# Variants of a minibinder against BCTnown

The target is BCTnown, or possibly one domain of it: MKYLSDYTQQPQTDLFDELGAFFAFSNNQFDSAKKKGVEYVSLGMGMIVPKNNAKKLIERLDEIQKEGIKQDIAENGKETIIRRELSNHECFYTNDITDCVENLEEYGYSYDDIYQVYRQW

The starting binder is: SLIKFFREKLEKAAKKLESGELEAIEDFSEEFYREIARMLRIAEESRDVEDKEIAELIAIILALANQ

In silico complex, binder last:
């Protein structure tokens, strides 16, 4: 079963390499990865990027996500994606589709679309 | 979910970048480490498979960083 990350992972890796971005979760990791004479900023959660590339990184990450969603829809289709997300969030055990609705908002699937698949399960 | 937490942090960083308030880092603050710990806790409590995979990767990176 494919996930959204299967469409986004390689482009994200290539982008990080292009822009000099990396993850660091300690001063040791930061010191080991940084280059002399470069100013860095943190975008949160350990994501570190040269200040001059921060805007491009943020913009390209958004673009990669949107393109990944298009590829996911084209390859898998609406019902398969909804069933995948319902299973991933264990909605059938909790009887709560809230996380699924939130995760599929970017796909353009409504609460009713998701609920119809949920109730047929 | 971890992805929503990640997006919220990126949005905040983007706003600071646009206003010129996003400063260069020289050292990791105590607040930085608390953010990482919160991220790991969200991932461990999540039933989302992708969140758990991300948290496992981050935990491995942190273990390597402490060597």
């Amino acid at each position: 079963m494919k996930y959204l990350s299967d469409y986004t992972q390689q482009p994200q890796t290539d982008l990080f390499d292009e822009l000099g971005a990396f993850f660091a979760f300690s001063n040791n990791q930061f010191d080991s990865a940084k280059k002399k004479g470069v100013e860095y900023v943190s975008l949160g959660m350990g994501m570190i990027v040269p200040k001059n590339n921060a805007k491009k990184l943020i913009e390209r990450l958004d673009e990669i996500q949107k393109e990944g969603i298009k590829q996911d829809i084209a390859e898998n289709g609406k019902e398969t994606i909804i069933r995948r997300e319902l299973s991933n969030h264990e909605c059938f055990y909790t009887n709560d589709i809230t996380d699924c609705v939130e995760n599929l908002e970017e796909y353009g699937y409504s609460y009713d679309d998701i609920y119809q698949v949920y109730r047929q399960w | 979910s971890l992805i929503k937490f990640f997006r919220e942090k990126l949005e905040k960083a983007a706003k600071k970048l646009e206003s010129g308030e996003l400063e260069a880092i020289e050292d990791f603050s105590e607040e930085f480490y608390r953010e990482i710990a919160r991220m790991l806790r969200i991932a461990e409590e999540s039933r989302d498979v992708e969140d758990k995979e991300i948290a496992e990767l981050i935990a491995i990176i942190l273990a390597l960083a402490n060597q």

Every structure and binding outcome described here comes from computational prediction, and none has been measured.

1. Is replacing binder Leu57 with Asp predicted to be beneficial, detrimental or neutral? Neutral, so the starting binder remains the best design so far. Neither side chain makes a steady target contact from this position in helix 3, which may be why the added charge matters little. Elsewhere, binder Phe28 loses contact with target Ile48, and binder Tyr33 loses its hydrogen bond to the backbone of target Asn27.

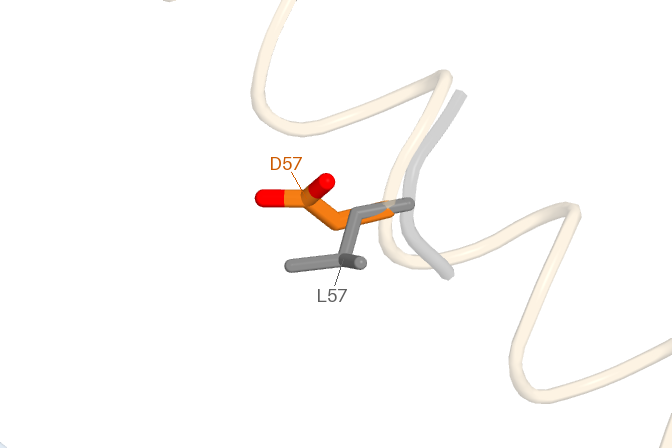
Binder Leu57 to Asp, with the old side chain gray and the new one orange; target residues, blue in other close-ups, are too distant to appear. Throughout, dashed lines are the polar contacts of just the one model drawn; the description keeps to bonds found in a majority of the models.

2. Does the variant with Leu22 to Ala, Ile25 to Val and Glu35 to Leu show enhanced predicted affinity over the best design so far? No, diminished. Originally, Leu22 rests against target Val41, Ile25 nestles among target Phe30, Tyr40, Val41 and Ile48, and Glu35 hydrogen-bonds to the backbone of target Met45. The variant cannot be placed reliably on the target. Smaller loop side chains and the removal of a hydrogen-bond acceptor could each contribute.

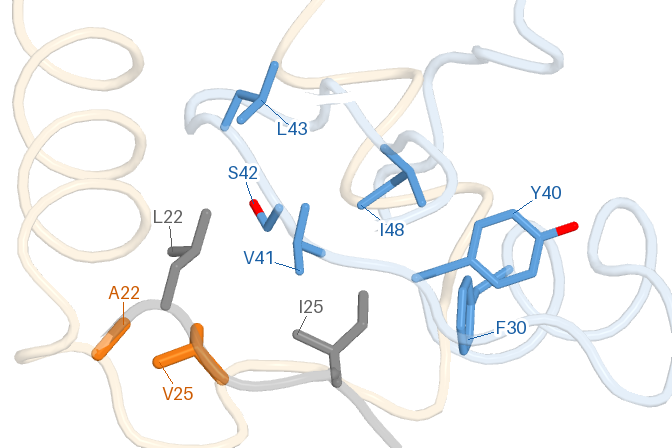
Ile25 to Val and Leu22 to Ala, laid onto the earlier design's pose, near target Phe30, Tyr40, Val41 and Ile48.

3. Would the variant with Ala13 to Tyr and Ala24 to Leu be expected to bind better or worse than the best design so far? Neither; it is about the same and is not kept. Tyr13 retains alanine's contact with target Leu43 and adds Gly44, while Leu24 retains target Glu39 and adds Lys51. Both positions appear to have room for larger side chains, without a net benefit.

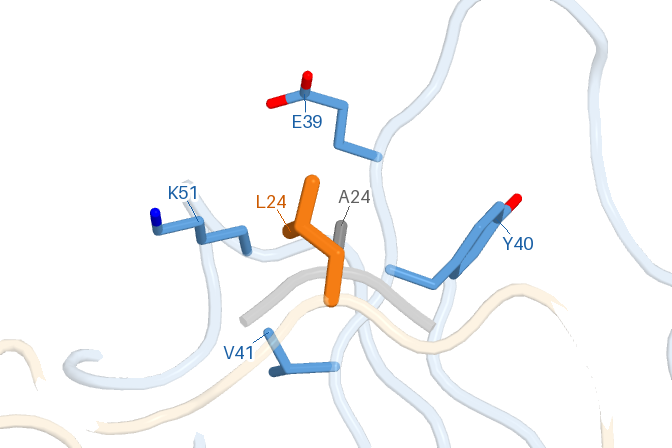
Ala24 to Leu, beside target Glu39, Tyr40, Val41 and Lys51.

4. Are Lys4 to His, Phe5 to Met and Leu22 to Tyr together likely to strengthen binding? No, they are predicted to weaken it. Before the replacements, Lys4 forms a salt bridge with target Glu102, Phe5 lies against target Met45, and Leu22 meets target Val41. Afterward the binder's position is uncertain. Histidine is mostly uncharged and would be a poorer partner for glutamate, although its effect cannot be separated from the other two.

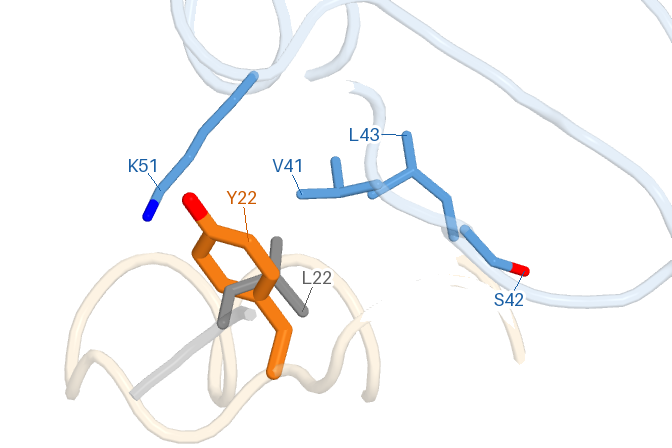
Leu22 to Tyr, with target Val41, Ser42, Leu43 and Lys51.

5. Is predicted binding lower or higher after Arg7 to Gln, Ile25 to Ser and Phe32 to Asp? Lower. In the best design so far, Arg7 pairs with target Glu106, Ile25 occupies the hydrophobic patch around target Phe30 and Val41, and Phe32 touches target Phe25 and Gly46. No dependable arrangement emerges for the variant. A small, polar serine may suit that patch poorly, but no single replacement can be blamed.

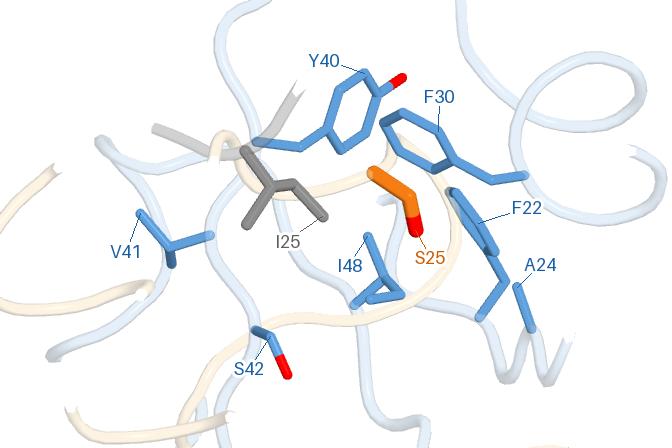
Ile25 to Ser, superimposed on the earlier design's pose, near target Phe30, Tyr40, Val41 and Ile48.

6. Is Glu35 to Asp alone beneficial, detrimental or neutral in the prediction? Detrimental. From helix 2, Glu35 lies against target Met45 and hydrogen-bonds to its backbone, whereas the Asp35 variant has no well-defined placement. Aspartate keeps the charge but is one methylene shorter, which suggests that reach matters. The loss in variant 2, where Leu35 has no side-chain acceptor, also fits a role for this bond.

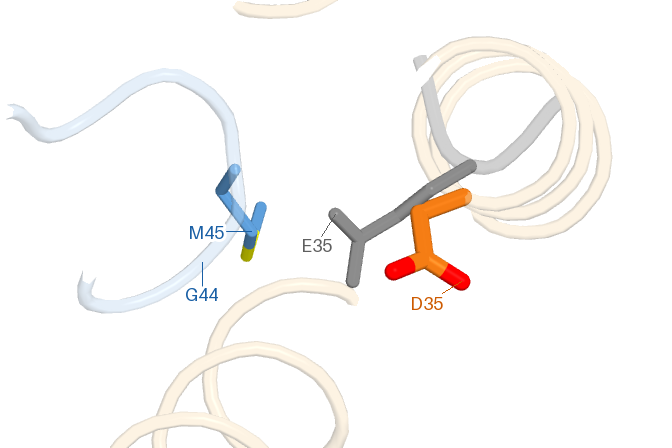
Glu35 to Asp, next to target Gly44 and Met45.

7. Does Lys4 to Tyr enhance computed affinity over the best design so far? No, it diminishes it. Lys4 in helix 1 offers a positive charge to target Glu102, and neutral tyrosine cannot reproduce that salt bridge. The new contacts are uncertain, but this replacement stands alone, so losing the charge pair is a reasonable explanation.

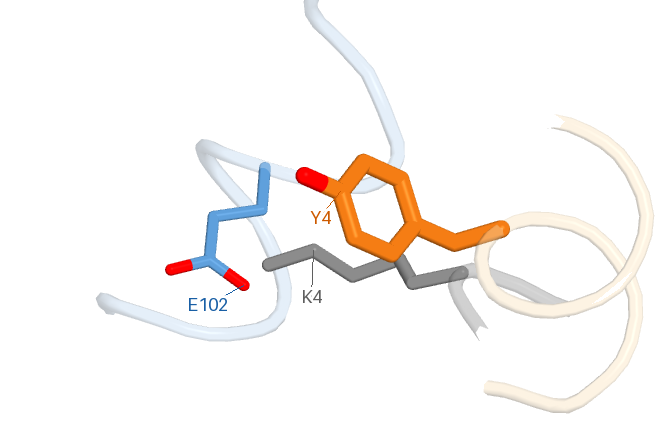
Lys4 to Tyr, with target Glu102.

8. Would Lys9 to Leu be expected to bind the target better or worse than the best design so far? Better, and Leu9 is carried forward. Lys9 in helix 1 only grazes target Leu43, Gly44 and Met45. Leucine settles against Gly44, and binder Phe6 gains contact with that glycine too. A nonpolar side chain probably suits this uncharged stretch, where glycine leaves the backbone accessible, better than lysine does.

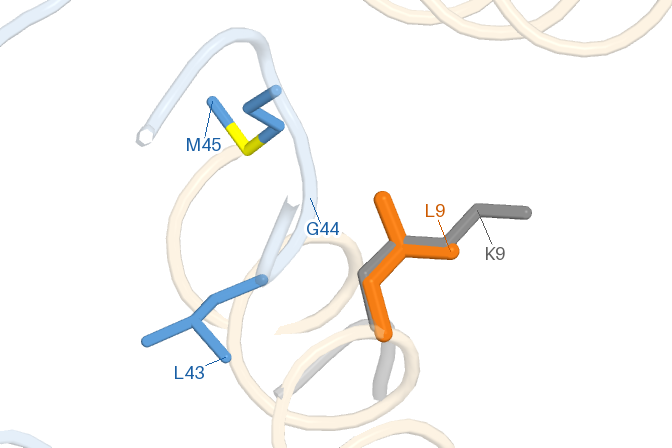
Lys9 to Leu, alongside target Leu43, Gly44 and Met45.

9. Are Lys4 to Arg and Phe28 to His likely to strengthen binding? No, they are predicted to weaken it greatly. Lys4 pairs with target Glu102, while Phe28, in the binder's loop, fits among target Ala24, Phe25, Ser26, Asn27, Phe30 and Ile48. The variant's binding geometry is unresolved. The smaller, more polar histidine may fill that site poorly, and arginine changes shape despite keeping the charge, so either could contribute.

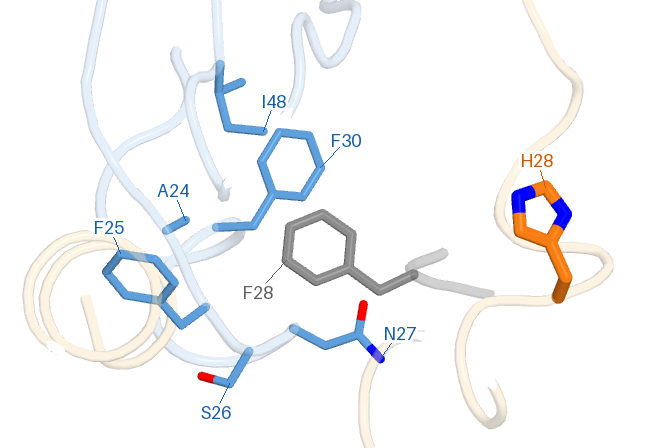
Phe28 to His, laid onto the earlier design's pose, among target Ala24, Phe25, Ser26, Asn27, Phe30 and Ile48.

10. Is modelled binding lower or higher after Lys4 to Asn, Leu22 to Pro and Leu62 to Ile? Much lower. The original residues contact target Glu102, Val41 and Phe25, respectively, and their successors cannot be located with confidence. Asparagine removes a charge, proline restricts the loop backbone, and isoleucine brings branching close to the backbone of helix 3. Any of these might be costly.

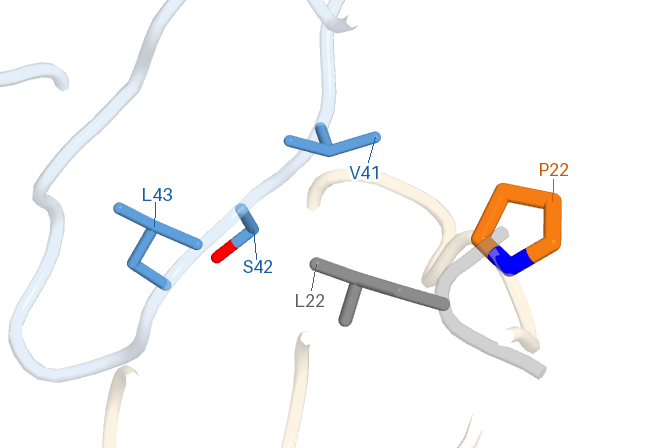
Leu22 to Pro, near target Val41, Ser42 and Leu43.

11. Is the predicted effect of Ile3 to Arg beneficial, detrimental or neutral? Beneficial, so Arg3 joins Leu9 in the best design so far. Ile3 has no lasting contact with the target, whereas arginine lies against target Asn103 and hydrogen-bonds to its backbone. Its length and hydrogen-bond donors probably suit this polar surface. The gain comes even though binder Phe6 leaves target Gly44 and binder Asp48 approaches the like-charged target Glu85.

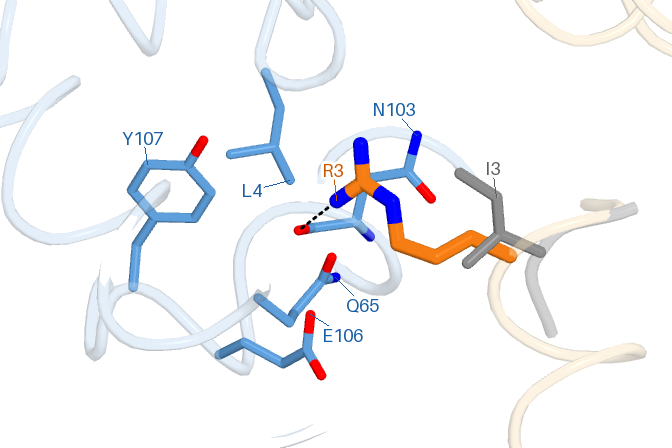
Ile3 to Arg, with target Leu4, Gln65, Asn103, Glu106 and Tyr107.

12. Does the variant with Lys4 to Asn, Ala13 to Leu and Glu23 to Val show enhanced predicted affinity over the best design so far? No, sharply diminished. Beforehand, Lys4 bridges to target Glu102, Ala13 meets target Leu43, and Glu23 brushes target Tyr40 and Val41. The new complex is too uncertain to interpret. Losing Lys4 is a plausible cause given variant 7, although the other replacements may share responsibility.

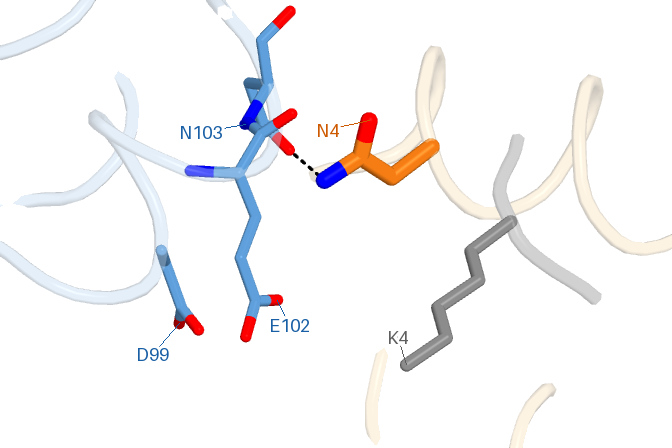
Lys4 to Asn, near target Asp99, Glu102 and Asn103.

13. Is combining Phe5 to Val, Leu9 to Phe and Glu50 to Lys likely to strengthen binding? No, computed binding is far weaker. Val5 loses phenylalanine's contact with target Met45, while Phe9 spreads from target Gly44 onto Leu43, Met45 and Met47. Binder Leu2 and Phe6 also lose Met45, so the larger ring may be displacing its neighbors. Lys50 keeps target Tyr3 but trades hydrogen bonding with target Ser5 for contact with Asn88. The cost could arise in either region.

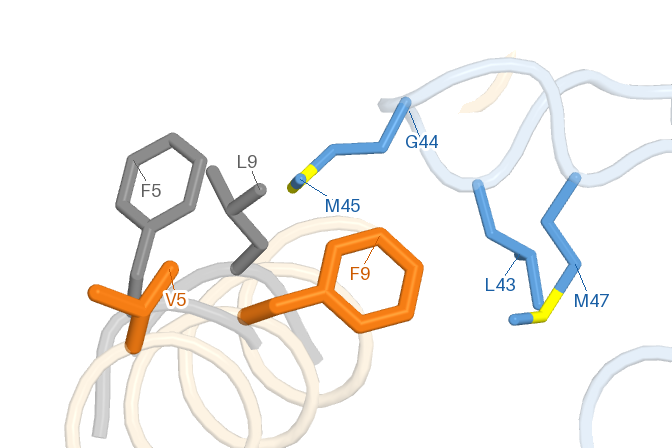
Leu9 to Phe and Phe5 to Val, with target Leu43, Gly44, Met45 and Met47.

14. Would the Phe28 to Ile variant be expected to bind better or worse than the best design so far? Far worse. Isoleucine still touches target Ser26, Asn27 and Phe30, and its backbone keeps the hydrogen bond to Asn27, but it no longer reaches target Ala24, Phe25 or Ile48. Hydrophobicity alone seems insufficient here: the site appears to need the breadth of the phenyl ring.

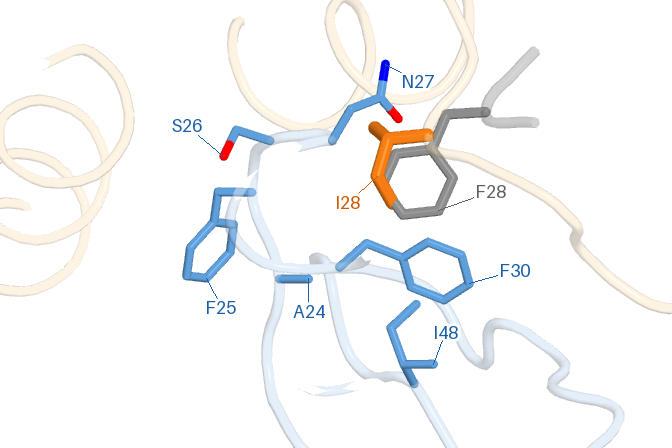
Phe28 to Ile, among target Ala24, Phe25, Ser26, Asn27, Phe30 and Ile48.

15. Is predicted binding lower or higher after Phe32 to Asp and Leu57 to Asp? Much higher, and both are carried forward. Asp32 gives up the ring's contacts with target Phe25 and Gly46 and only skims Ser42. Position 57, previously without a steady partner, now hydrogen-bonds to target Gln9, and binder Arg3 gains a salt bridge to target Glu85 while also nearing Arg84. These contacts do not fully explain so large a gain. Asp57 is neutral in variant 1 and Asp32 belongs to the losing variant 5, so the benefit may depend on their pairing or on the surrounding sequence.

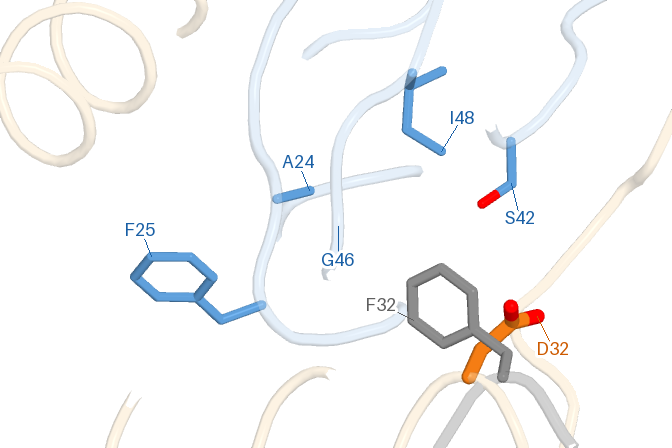
Phe32 to Asp, with target Ala24, Phe25, Ser42, Gly46 and Ile48.

16. Are Arg7 to Ile, Asp27 to Arg and Asp57 to Trp together predicted to be beneficial, detrimental or neutral? Beneficial, and all three are kept. Arg7, by now only glancing off target Glu102, gives way to an isoleucine resting on target Gln65. Arg27 lies against target Asn27, which Asp27 hardly reaches. Trp57 exchanges the hydrogen bond to target Gln9 for one to Thr13 and covers target Gln9, Gln12, Phe16 and Phe23. Its large ring and NH donor plausibly suit this mixed aromatic and polar surface, but the credit belongs to the set.

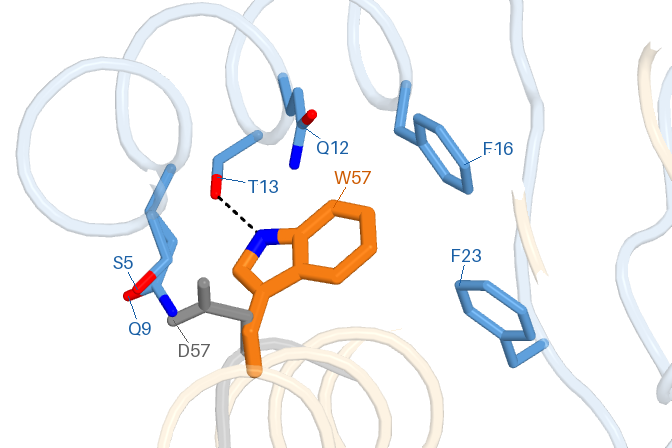
Asp57 to Trp, beside target Gln9, Gln12, Thr13, Phe16 and Phe23.

17. Does Ile58 to Trp enhance modelled affinity over the best design so far? No, it diminishes it. Trp58 keeps isoleucine's contacts with target Phe23 and Phe25 and adds Met45. Meanwhile, binder Phe6 loses target Met45, binder Leu62 loses target Phe23, and binder Asp32 loses a hydrogen bond to target Ser42. The extra bulk probably disturbs the fit around an already occupied site.

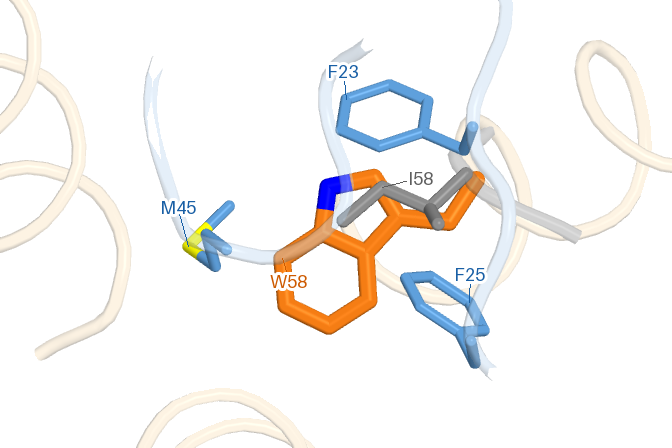
Ile58 to Trp, with target Phe23, Phe25 and Met45.

The best design overall is variant 16, which carries Ile3 to Arg, Arg7 to Ile, Lys9 to Leu, Asp27 to Arg, Phe32 to Asp and Leu57 to Trp relative to the start. It is predicted to bind far better than the starting binder, with a confidently modelled interface.

Its sequence is: SLRKFFIELLEKAAKKLESGELEAIERFSEEDYREIARMLRIAEESRDVEDKEIAEWIAIILALANQ

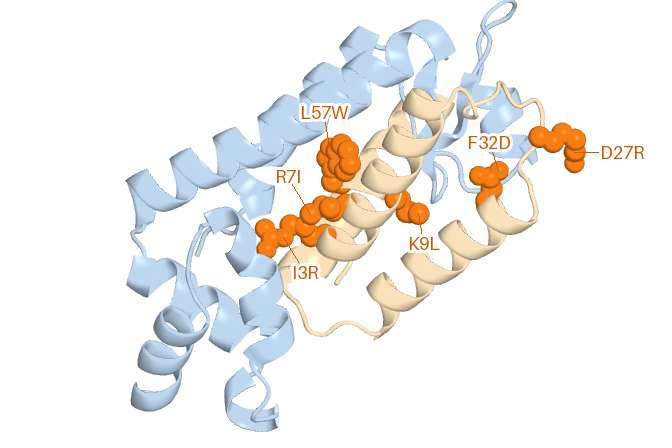
The final complex, with the target pale blue, the binder pale orange and the side chains that differ from the start as orange spheres.

Along binder helix 1, the predictions favor positive charges followed by a nonpolar face. Arg3 and Lys4 pair with target Glu85 and Glu102, respectively, while Phe5, Phe6, Leu9 and Leu10 cover the target surface around Gly44, Met45 and Met47. In the binder's loop they favor phenylalanine at position 28. Hydrophobic Leu22 and Ile25 also appear useful, although they are only ever replaced in combinations.

In helix 2, the predictions favor Glu35, long enough to reach the backbone of target Met45. In helix 3, Ile58, Ile61 and Leu62 supply aliphatic side chains to the target's aromatic surface around Phe23. Binder Trp57 extends that coverage, and binder Asp32 hydrogen-bonds to target Ser42, though these two, like Ile7 and Arg27, are supported only as parts of groups.

The predictions disfavor replacing binder Lys4, shrinking Phe28, shortening Glu35 or crowding position 58 with tryptophan. Added bulk and extra contacts are not enough on their own, and seem most useful where they reach uncovered target surface without unsettling the neighboring side chains.